# An antibody Fv against a DUF721 domain-containing protein

The starting design was an antibody Fv modelled against a DUF721 domain-containing protein from unclassified Acidobacteriota. Its VH domain lay across the target's β-strands and adjoining loops, while VL met a helix. All structures and effects on binding described here came from calculation rather than experiment.

Target: MERIDVTAPRAIVLALNRQPTTAGKVLFAWTLSAGAPLARAARASWHDGVLYLDPRTDTWRRELVRARPTLLGRLGGLLGPDAVRTIVITGTEDAR

Starting design: VH: QVQLVQSGAEVKKPGSSVKVSCKASGGNSKSAMRVISWVRQAPGQGLEWMGGIVTVFDRANYAQKFQGRVTITADESTSTAYMELSSLRSEDTAVYYCARLKSEAGLDVWGQGTTVTVSS VL: DIQMTQSPSSVSTSVGDRVTITCRASQDISNYLAWYQQKPGKAPKLLIYDAKKLQSGVPSRFSGSGSGTDFTLTISTLQPEDFATYYCQQLLDYPYTFGGGTKVDIK

Modelled complex:
């Protein structure tokens, strides 16, 4: 399953929004929003409305930076606008 | 209400190293240390971003100009970030600031600055 | 690296004047831009974030505009305390580069 957030059923959205926002909920929604290849390309962590991404390579870092507005939109659709207010993407060592 | 307090001024000889500390206090000091940048300003010059750290992953990032000479670290247990600059030259004479990156958009809390003077 | 070209480098002006400072990015940075004010001997102070949003405690005479590559900071009616140096900074991608600064001086 590559990505399903564009076609995610309303039942998934409703189920996610029944519960308080947790790191597990956010990281699940992240996988749905990014799709499996992009989600595997970075470690993810969530704290206080911020999703932190640590990409494995500089190529994936550039892809995440480019995709950030789209990913924020998808996460907002799944979780509401306040669960992830921003995405912080780390740099990689090989970007020198 | 979060404050960043930096260590005091330093006078250094060329070739030596300096390590500046930046401690968060007040408010939620743990979250204040999640993303810290280091910015310097030479006398009469503009602001220069040196690097930063995302403490969640212990991942530091540096401007290429400082590659190999700067190390940025953090100690979450003490809510303190550090910047160490090695192989000092006279051109490194500057005020060094730490600053918190607000979750989206800007450096909203700044330390008071640490003056580092490099002279023979 | 994303280069930030700020203009003018200085401006001489009077209390009450409208002041416009521009910042151009070397690539599209969307709205990932901040504006800072700095007075001599002091740390910079955040004025504007996300290109257009006013930081808490900043007077409404300050405003930001633009997106993409071209950004503007405007002081609608300059006050005596606004004589300072102003910087833009991009926050899209590392390194988070600053513009060269604009010194706003009394005429």
């Amino acid at each position: 399953m590559e990505r399903i957030d564009v076609t995610a059923p309303r039942a998934i959205v409703l189920a996610l929004n029944r519960q308080p926002t947790t790191a597990g909920k956010v990281l699940f929604a992240w996988t749905l929003s990014a799709g499996a290849p992009l989600a595997r390309a970075a470690r993810a962590s969530w704290h206080d409305g911020v999703l932190y991404l640590d990409p494995r390579t500089d190529t994936w870092r550039r892809e995440l930076v480019r995709a950030r507005p789209t990913l924020l939109g998808r996460l907002g659709g799944l979780l509401g606008p306040d669960a992830v207010r921003t995405i912080v993407i780390t740099g990689t060592e090989d970007a020198r | 209400q979060v404050q960043l307090v930096q260590s005091g001024a330093e006078v250094k000889k060329p070739g030596s190293s300096v390590k500046v500390s930046c401690k968060a206090s007040g408010g939620n000091s743990k979250s204040a240390m999640r993303v810290i940048s280091w910015v310097r300003q030479a006398p009469g010059q503009g602001l220069e971003w040196m690097g930063g750290i995302v403490t969640v992953f212990d991942r530091a990032n540096y401007a290429q100009k400082f590659q190999g000479r700067v190390t940025i670290t953090a100690d979450e247990s003490t809510s303190t970030a550090y910047m160490e600059l090695s192989s000092l030259r006279s051109e490194d004479t500057a005020v060094y600031y730490c600053a918190r990156l607000k979750s989206e958009a800007g450096l909203d809390v700044w330390g008071q600055g640490t003056t580092v003077t490099v002279s023979s | 690296d994303i280069q930030m070209t700020q203009s003018p480098s200085s401006v001489s002006t009077s209390v009450g004047d409208r002041v416009t400072i521009t910042c151009r990015a070397s690539q599209d940075i969307s709205n990932y831009l901040a504006w800072y004010q700095q007075k001599p001997g002091k740390a910079p102070k955040l004025l504007i974030y996300d290109a257009k949003k006013l930081q808490s405690g900043v007077p409404s005479r300050f405003s930001g505009s633009g997106s993409g590559t071209d950004f503007t900071l405007t002081i609608s009616t300059l006050q005596p305390e606004d004589f300072a140096t102003y910087y833009c900074q991009q926050l899209l991608d590392y390194p988070y580069t600053f513009g060269g600064g604009t010194k706003v001086d009394i005429k």

Numbering is sequential along each chain, and residues without a VH or VL label belong to the target. CDR-H1 and CDR-H2 gathered around target Y52, CDR-H3 reached T86, and CDR-L1 and CDR-L3 met the helix bearing R61, V65 and R68. Each variant was built on and compared with the reference, the best design up to that point.

## The VH loops along the target's strands

VH E104Y, in CDR-H3, was predicted to destabilize the complex severely. The glutamate had only grazed R85 and T86, yet with tyrosine the Fv could not be placed reliably. A bulky ring may have been hard to accommodate there.

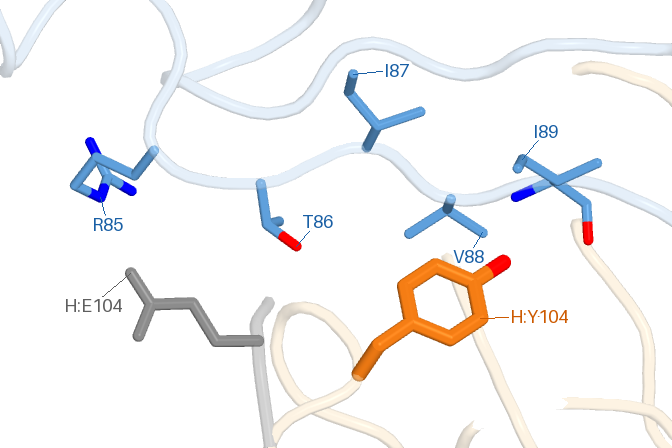
VH E104Y overlaid on the reference pose near target R85 to I89, with the old side chain gray, the new one orange and target residues blue. Each close-up shows one of several predicted models, with close polar atoms joined by dashes; the text goes by what most predictions agree on, which may be fewer bonds.

With VH N61S, in CDR-H2, predicted binding was essentially unchanged. Serine kept the hydrogen bond to the G91 backbone but lost the asparagine's packing there, while other VH contacts were both gained and lost. A smaller polar group apparently sufficed, but the reference kept asparagine.

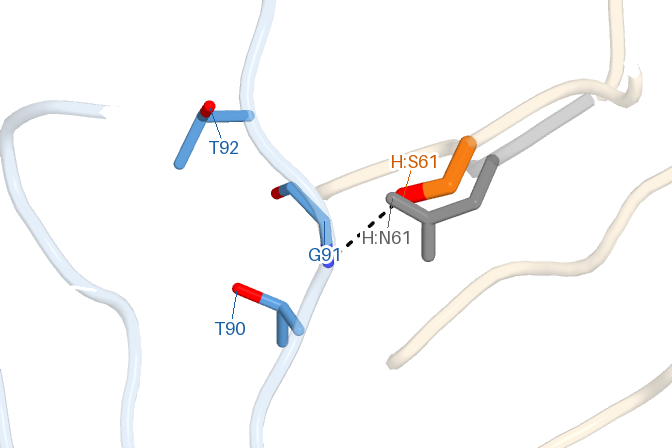
VH N61S beside target T90, G91 and T92.

VH R34P, in CDR-H1, sharply reduced predicted binding. The arginine had rested against H47 and Y52 and formed a salt bridge with D48; the proline variant had no dependable binding mode. Proline offers neither reach nor charge and also constrains the backbone, any of which could have mattered.

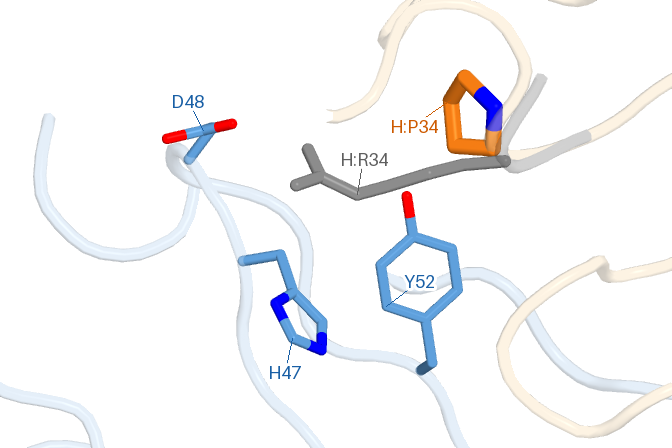
VH R34P overlaid on the reference pose near target H47, D48 and Y52.

Next door, VH V35I was predicted to stabilize the complex. Valine had scarcely reached Y52, whereas isoleucine, one carbon larger, nestled against both Y52 and V88. Better filling of this hydrophobic patch probably outweighed the loss of the VH R34 contact with Y52 and the VH S103 backbone hydrogen bond to T86. This became the reference.

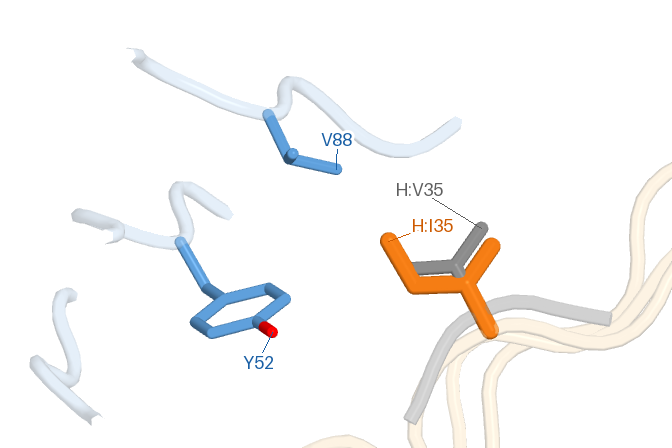
VH V35I with target Y52 and V88.

On this background, VH E104Y again reduced predicted binding greatly. The glutamate now had no persistent target contact, and tyrosine still left the pose uncertain. That pointed to a problem with the incoming ring more than a lost interaction.

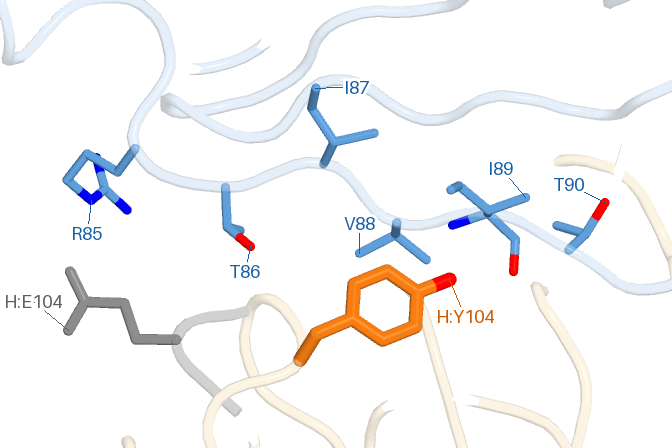
VH E104Y overlaid on the updated reference pose near target R85 to T90.

## CDR-L3 and the helix

Predicted binding improved with VL L92Y. Both leucine and tyrosine lay against V65 and hydrogen-bonded to R68 through the backbone, so the contacts did not explain the gain. The tyrosine was carried forward.

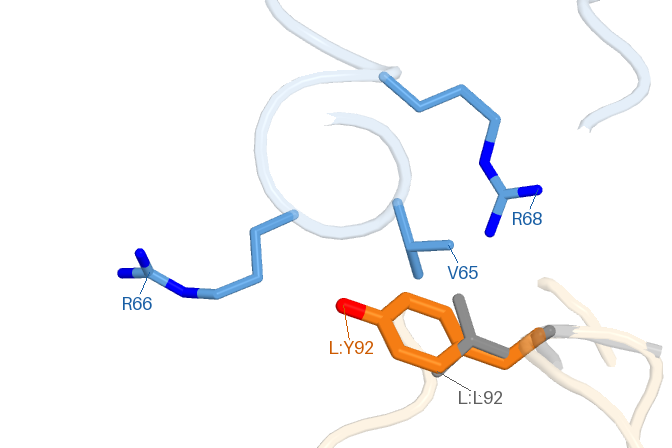
VL L92Y beside target V65, R66 and R68.

VL D93N was predicted to destabilize the complex strongly. Aspartate had formed a salt bridge with R61 and touched V65; asparagine made only a hydrogen bond to R61. Farther off, VH R59 lost a salt bridge with target E93. Since aspartate and asparagine are nearly the same shape, the missing charge was the likeliest cause.

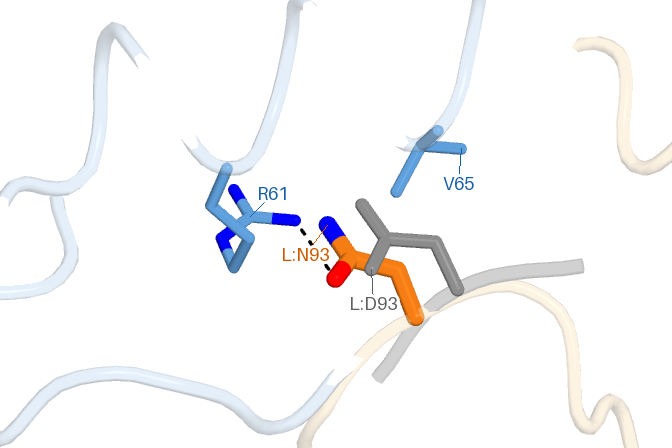
VL D93N with target R61 and V65.

VL D93W also brought a large reduction in predicted binding, and no trustworthy pose emerged. Tryptophan could not replace the ionic pairing with R61, and its bulk may have added to the difficulty. The aspartate stayed.

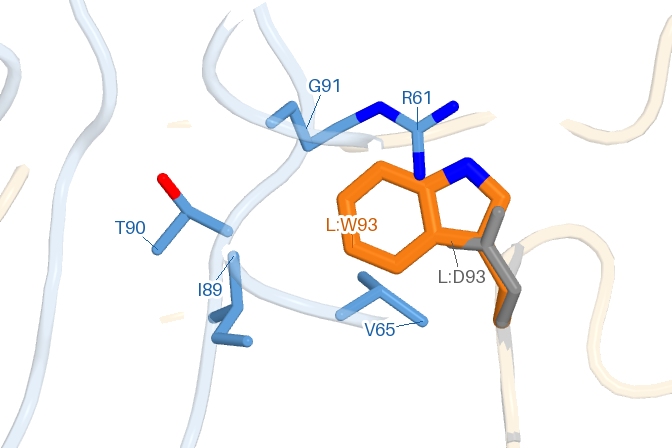
VL D93W overlaid on the reference pose near target R61, V65 and I89 to G91.

## CDR-H3 and the surrounding contacts

Together, VH S103P and VH E104D were predicted to stabilize the complex. Serine had contacted V50 alone, while proline's nonpolar ring reached both V50 and V88 and may have stiffened the loop. Aspartate formed a salt bridge with R85 and leaned on T86, where glutamate had made no lasting contact. This variant alone could not apportion the credit, and both substitutions entered the reference.

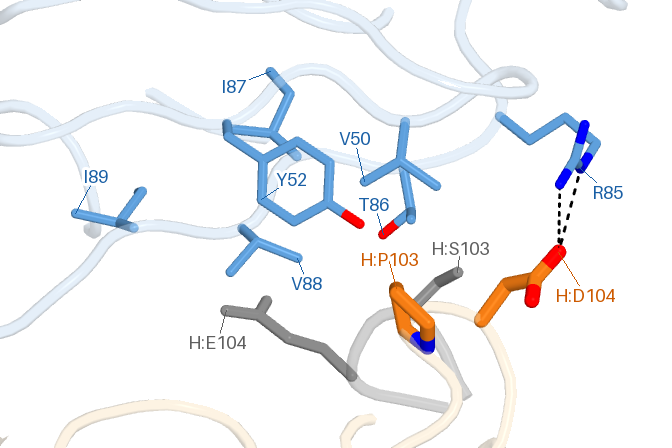
VH S103P and VH E104D with target V50, Y52 and R85 to I89.

Combining VH V54T with VL Y32N left predicted binding about the same. Threonine, shaped much like valine, preserved the CDR-H2 contacts with Y52 and T90. In CDR-L1, asparagine gave up the tyrosine's packing and hydrogen bond with R68. That contact seemed dispensable, although opposing effects of the two substitutions could not be excluded. Neither was kept.

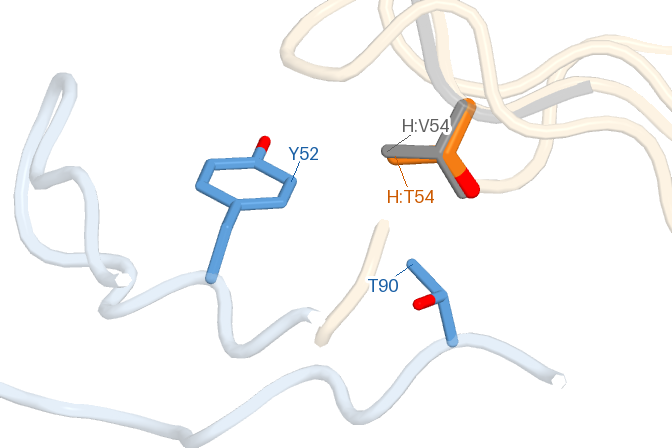
VH V54T with target Y52 and T90.

Restoring glutamate through VH D104E made no appreciable difference to predicted binding. With VH P103 in place, the longer acid also paired with R85 and touched T86. This suggested that proline had supplied most of the earlier joint gain. The reference retained aspartate.

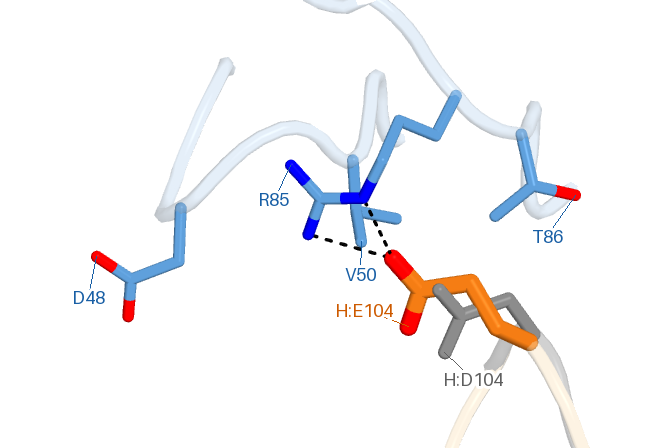
VH D104E near target D48, V50, R85 and T86.

In CDR-L3, VL Y94T was predicted neither to stabilize nor to destabilize the complex noticeably. Tyrosine had rested on G91, while threonine only brushed G91 and R61, and VH F57 picked up a contact with T90. The ring appeared to contribute little, but there was no gain in replacing it.

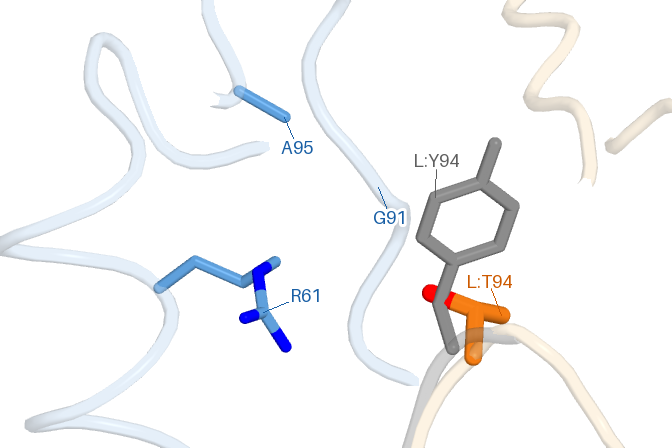
VL Y94T near target R61, G91 and A95.

Predicted binding also held steady with VH D104T, which was not adopted. Threonine stayed against T86 but could not form the R85 salt bridge. Charge therefore seemed optional here, consistent with size having been the trouble with tyrosine.

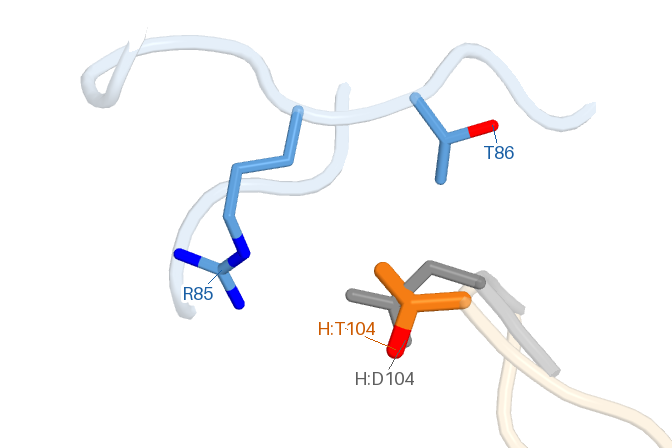
VH D104T with target R85 and T86.

VL Y94L left predicted binding effectively unchanged. Leucine contacted T90 in place of G91, while VH R59 gained packing and a hydrogen bond to the G91 backbone. The target loop seemed to accept several arrangements, and the reference kept tyrosine.

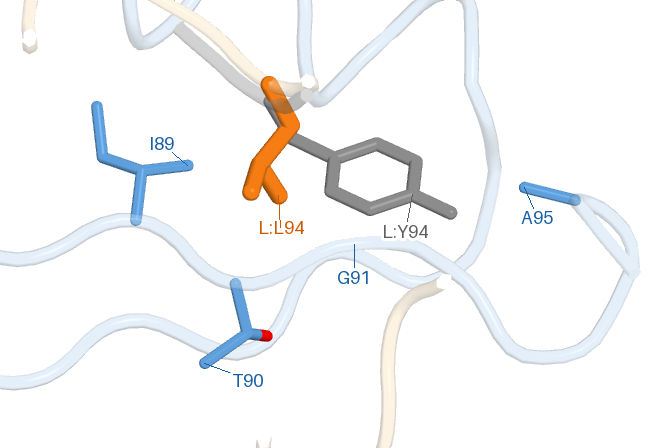
VL Y94L near target I89, T90, G91 and A95.

## Across the strands and helix

VH F57E, in CDR-H2, was predicted to destabilize the complex greatly. Phenylalanine had spread across two strands, covering R43, A44, S45, Y52, L53 and D54. Glutamate reached only Y52 and D54, placing its negative charge beside that aspartate. Lost packing and repulsion probably both contributed.

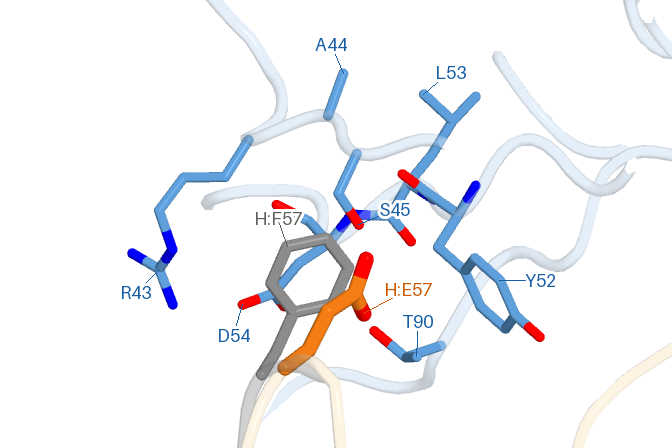
VH F57E with target R43 to S45, Y52 to D54 and T90.

Predicted binding was much reduced when VH P103S was paired with VL D93G. These removed the proline that met V50 and V88 and the aspartate that paired with R61, and the Fv no longer docked convincingly. Earlier references had docked with serine at VH 103, so the lost aspartate was the stronger suspect, though the effects were not separated.

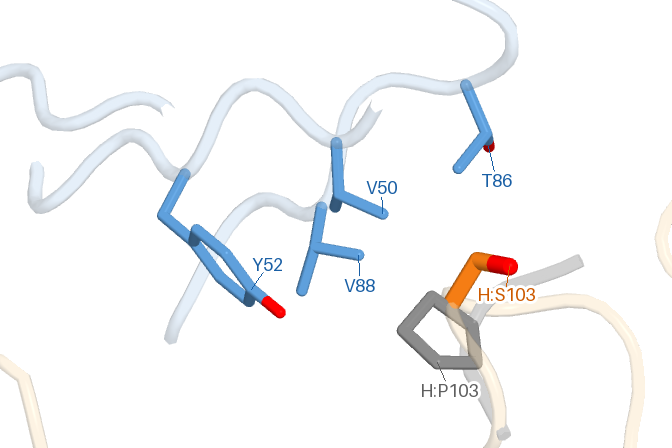
VH P103S overlaid on the reference pose near target V50, Y52, T86 and V88.

The combination of VH F57V and VL Y96F reduced predicted binding. Valine touched only T90, abandoning the broad surface under the phenylalanine, and VH R34 lost contact with H47. In CDR-L3, tyrosine's marginal contact with I89 disappeared. The missing VH ring was the more plausible cause, but a share for the VL substitution remained possible.

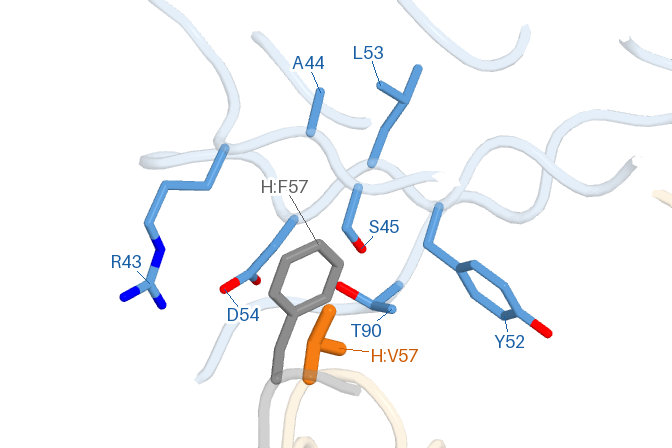
VH F57V with target R43 to S45, Y52 to D54 and T90.

With VH S31T, in CDR-H1, predicted binding stayed about level. Both residues merely skimmed D48, so the extra methyl group apparently had little to engage. VH R59 regained its salt bridge with target E93 without evident benefit, and serine was retained.

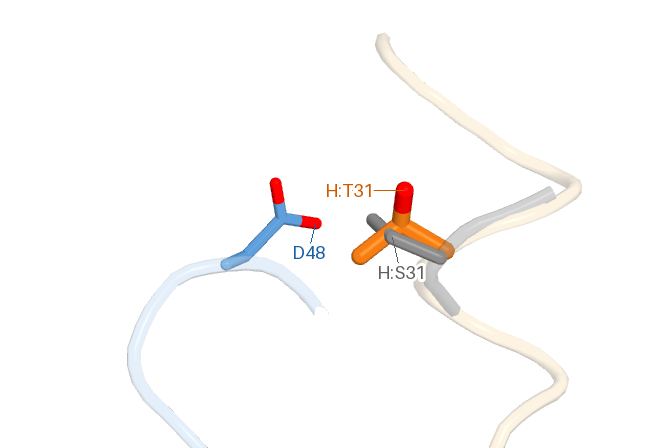
VH S31T beside target D48.

## The interface as a whole

The best design carried VH V35I, VH S103P, VH E104D and VL L92Y. Its predicted binding was greatly improved over the start, and its interface was modelled with confidence.

Final design: VH: QVQLVQSGAEVKKPGSSVKVSCKASGGNSKSAMRIISWVRQAPGQGLEWMGGIVTVFDRANYAQKFQGRVTITADESTSTAYMELSSLRSEDTAVYYCARLKPDAGLDVWGQGTTVTVSS VL: DIQMTQSPSSVSTSVGDRVTITCRASQDISNYLAWYQQKPGKAPKLLIYDAKKLQSGVPSRFSGSGSGTDFTLTISTLQPEDFATYYCQQLYDYPYTFGGGTKVDIK

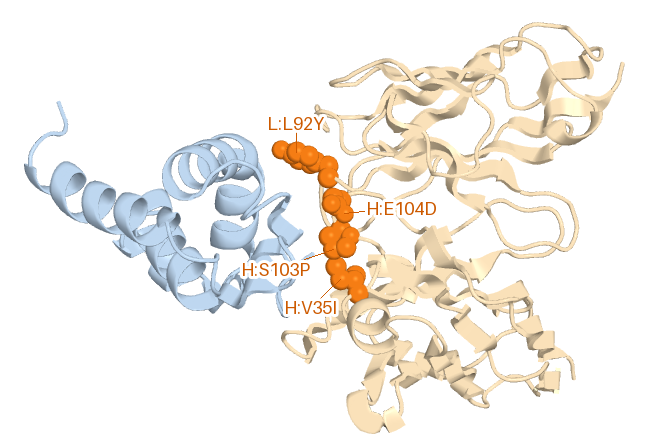
The final complex, with the target pale blue, the binder pale orange and side chains that differ from the start as orange spheres.

The predictions favored nonpolar coverage of the target's strands: isoleucine at VH 35 against Y52 and V88, proline at VH 103 against V50 and V88, and phenylalanine at VH 57 across R43 to S45 and Y52 to D54. At the helix, they favored aspartate at VL 93 opposite R61 and tyrosine at VL 92 beside V65. Arginine at VH 34 suited H47 and D48, although proline was the only alternative tried.

VH 31, VH 61 and VL 94 tolerated the substitutions tested, and VH 104 accepted aspartate, glutamate or threonine. The predictions argued against a bulky ring at VH 104, proline at VH 34, an acidic or probably a small side chain at VH 57, and loss of the negative charge at VL 93.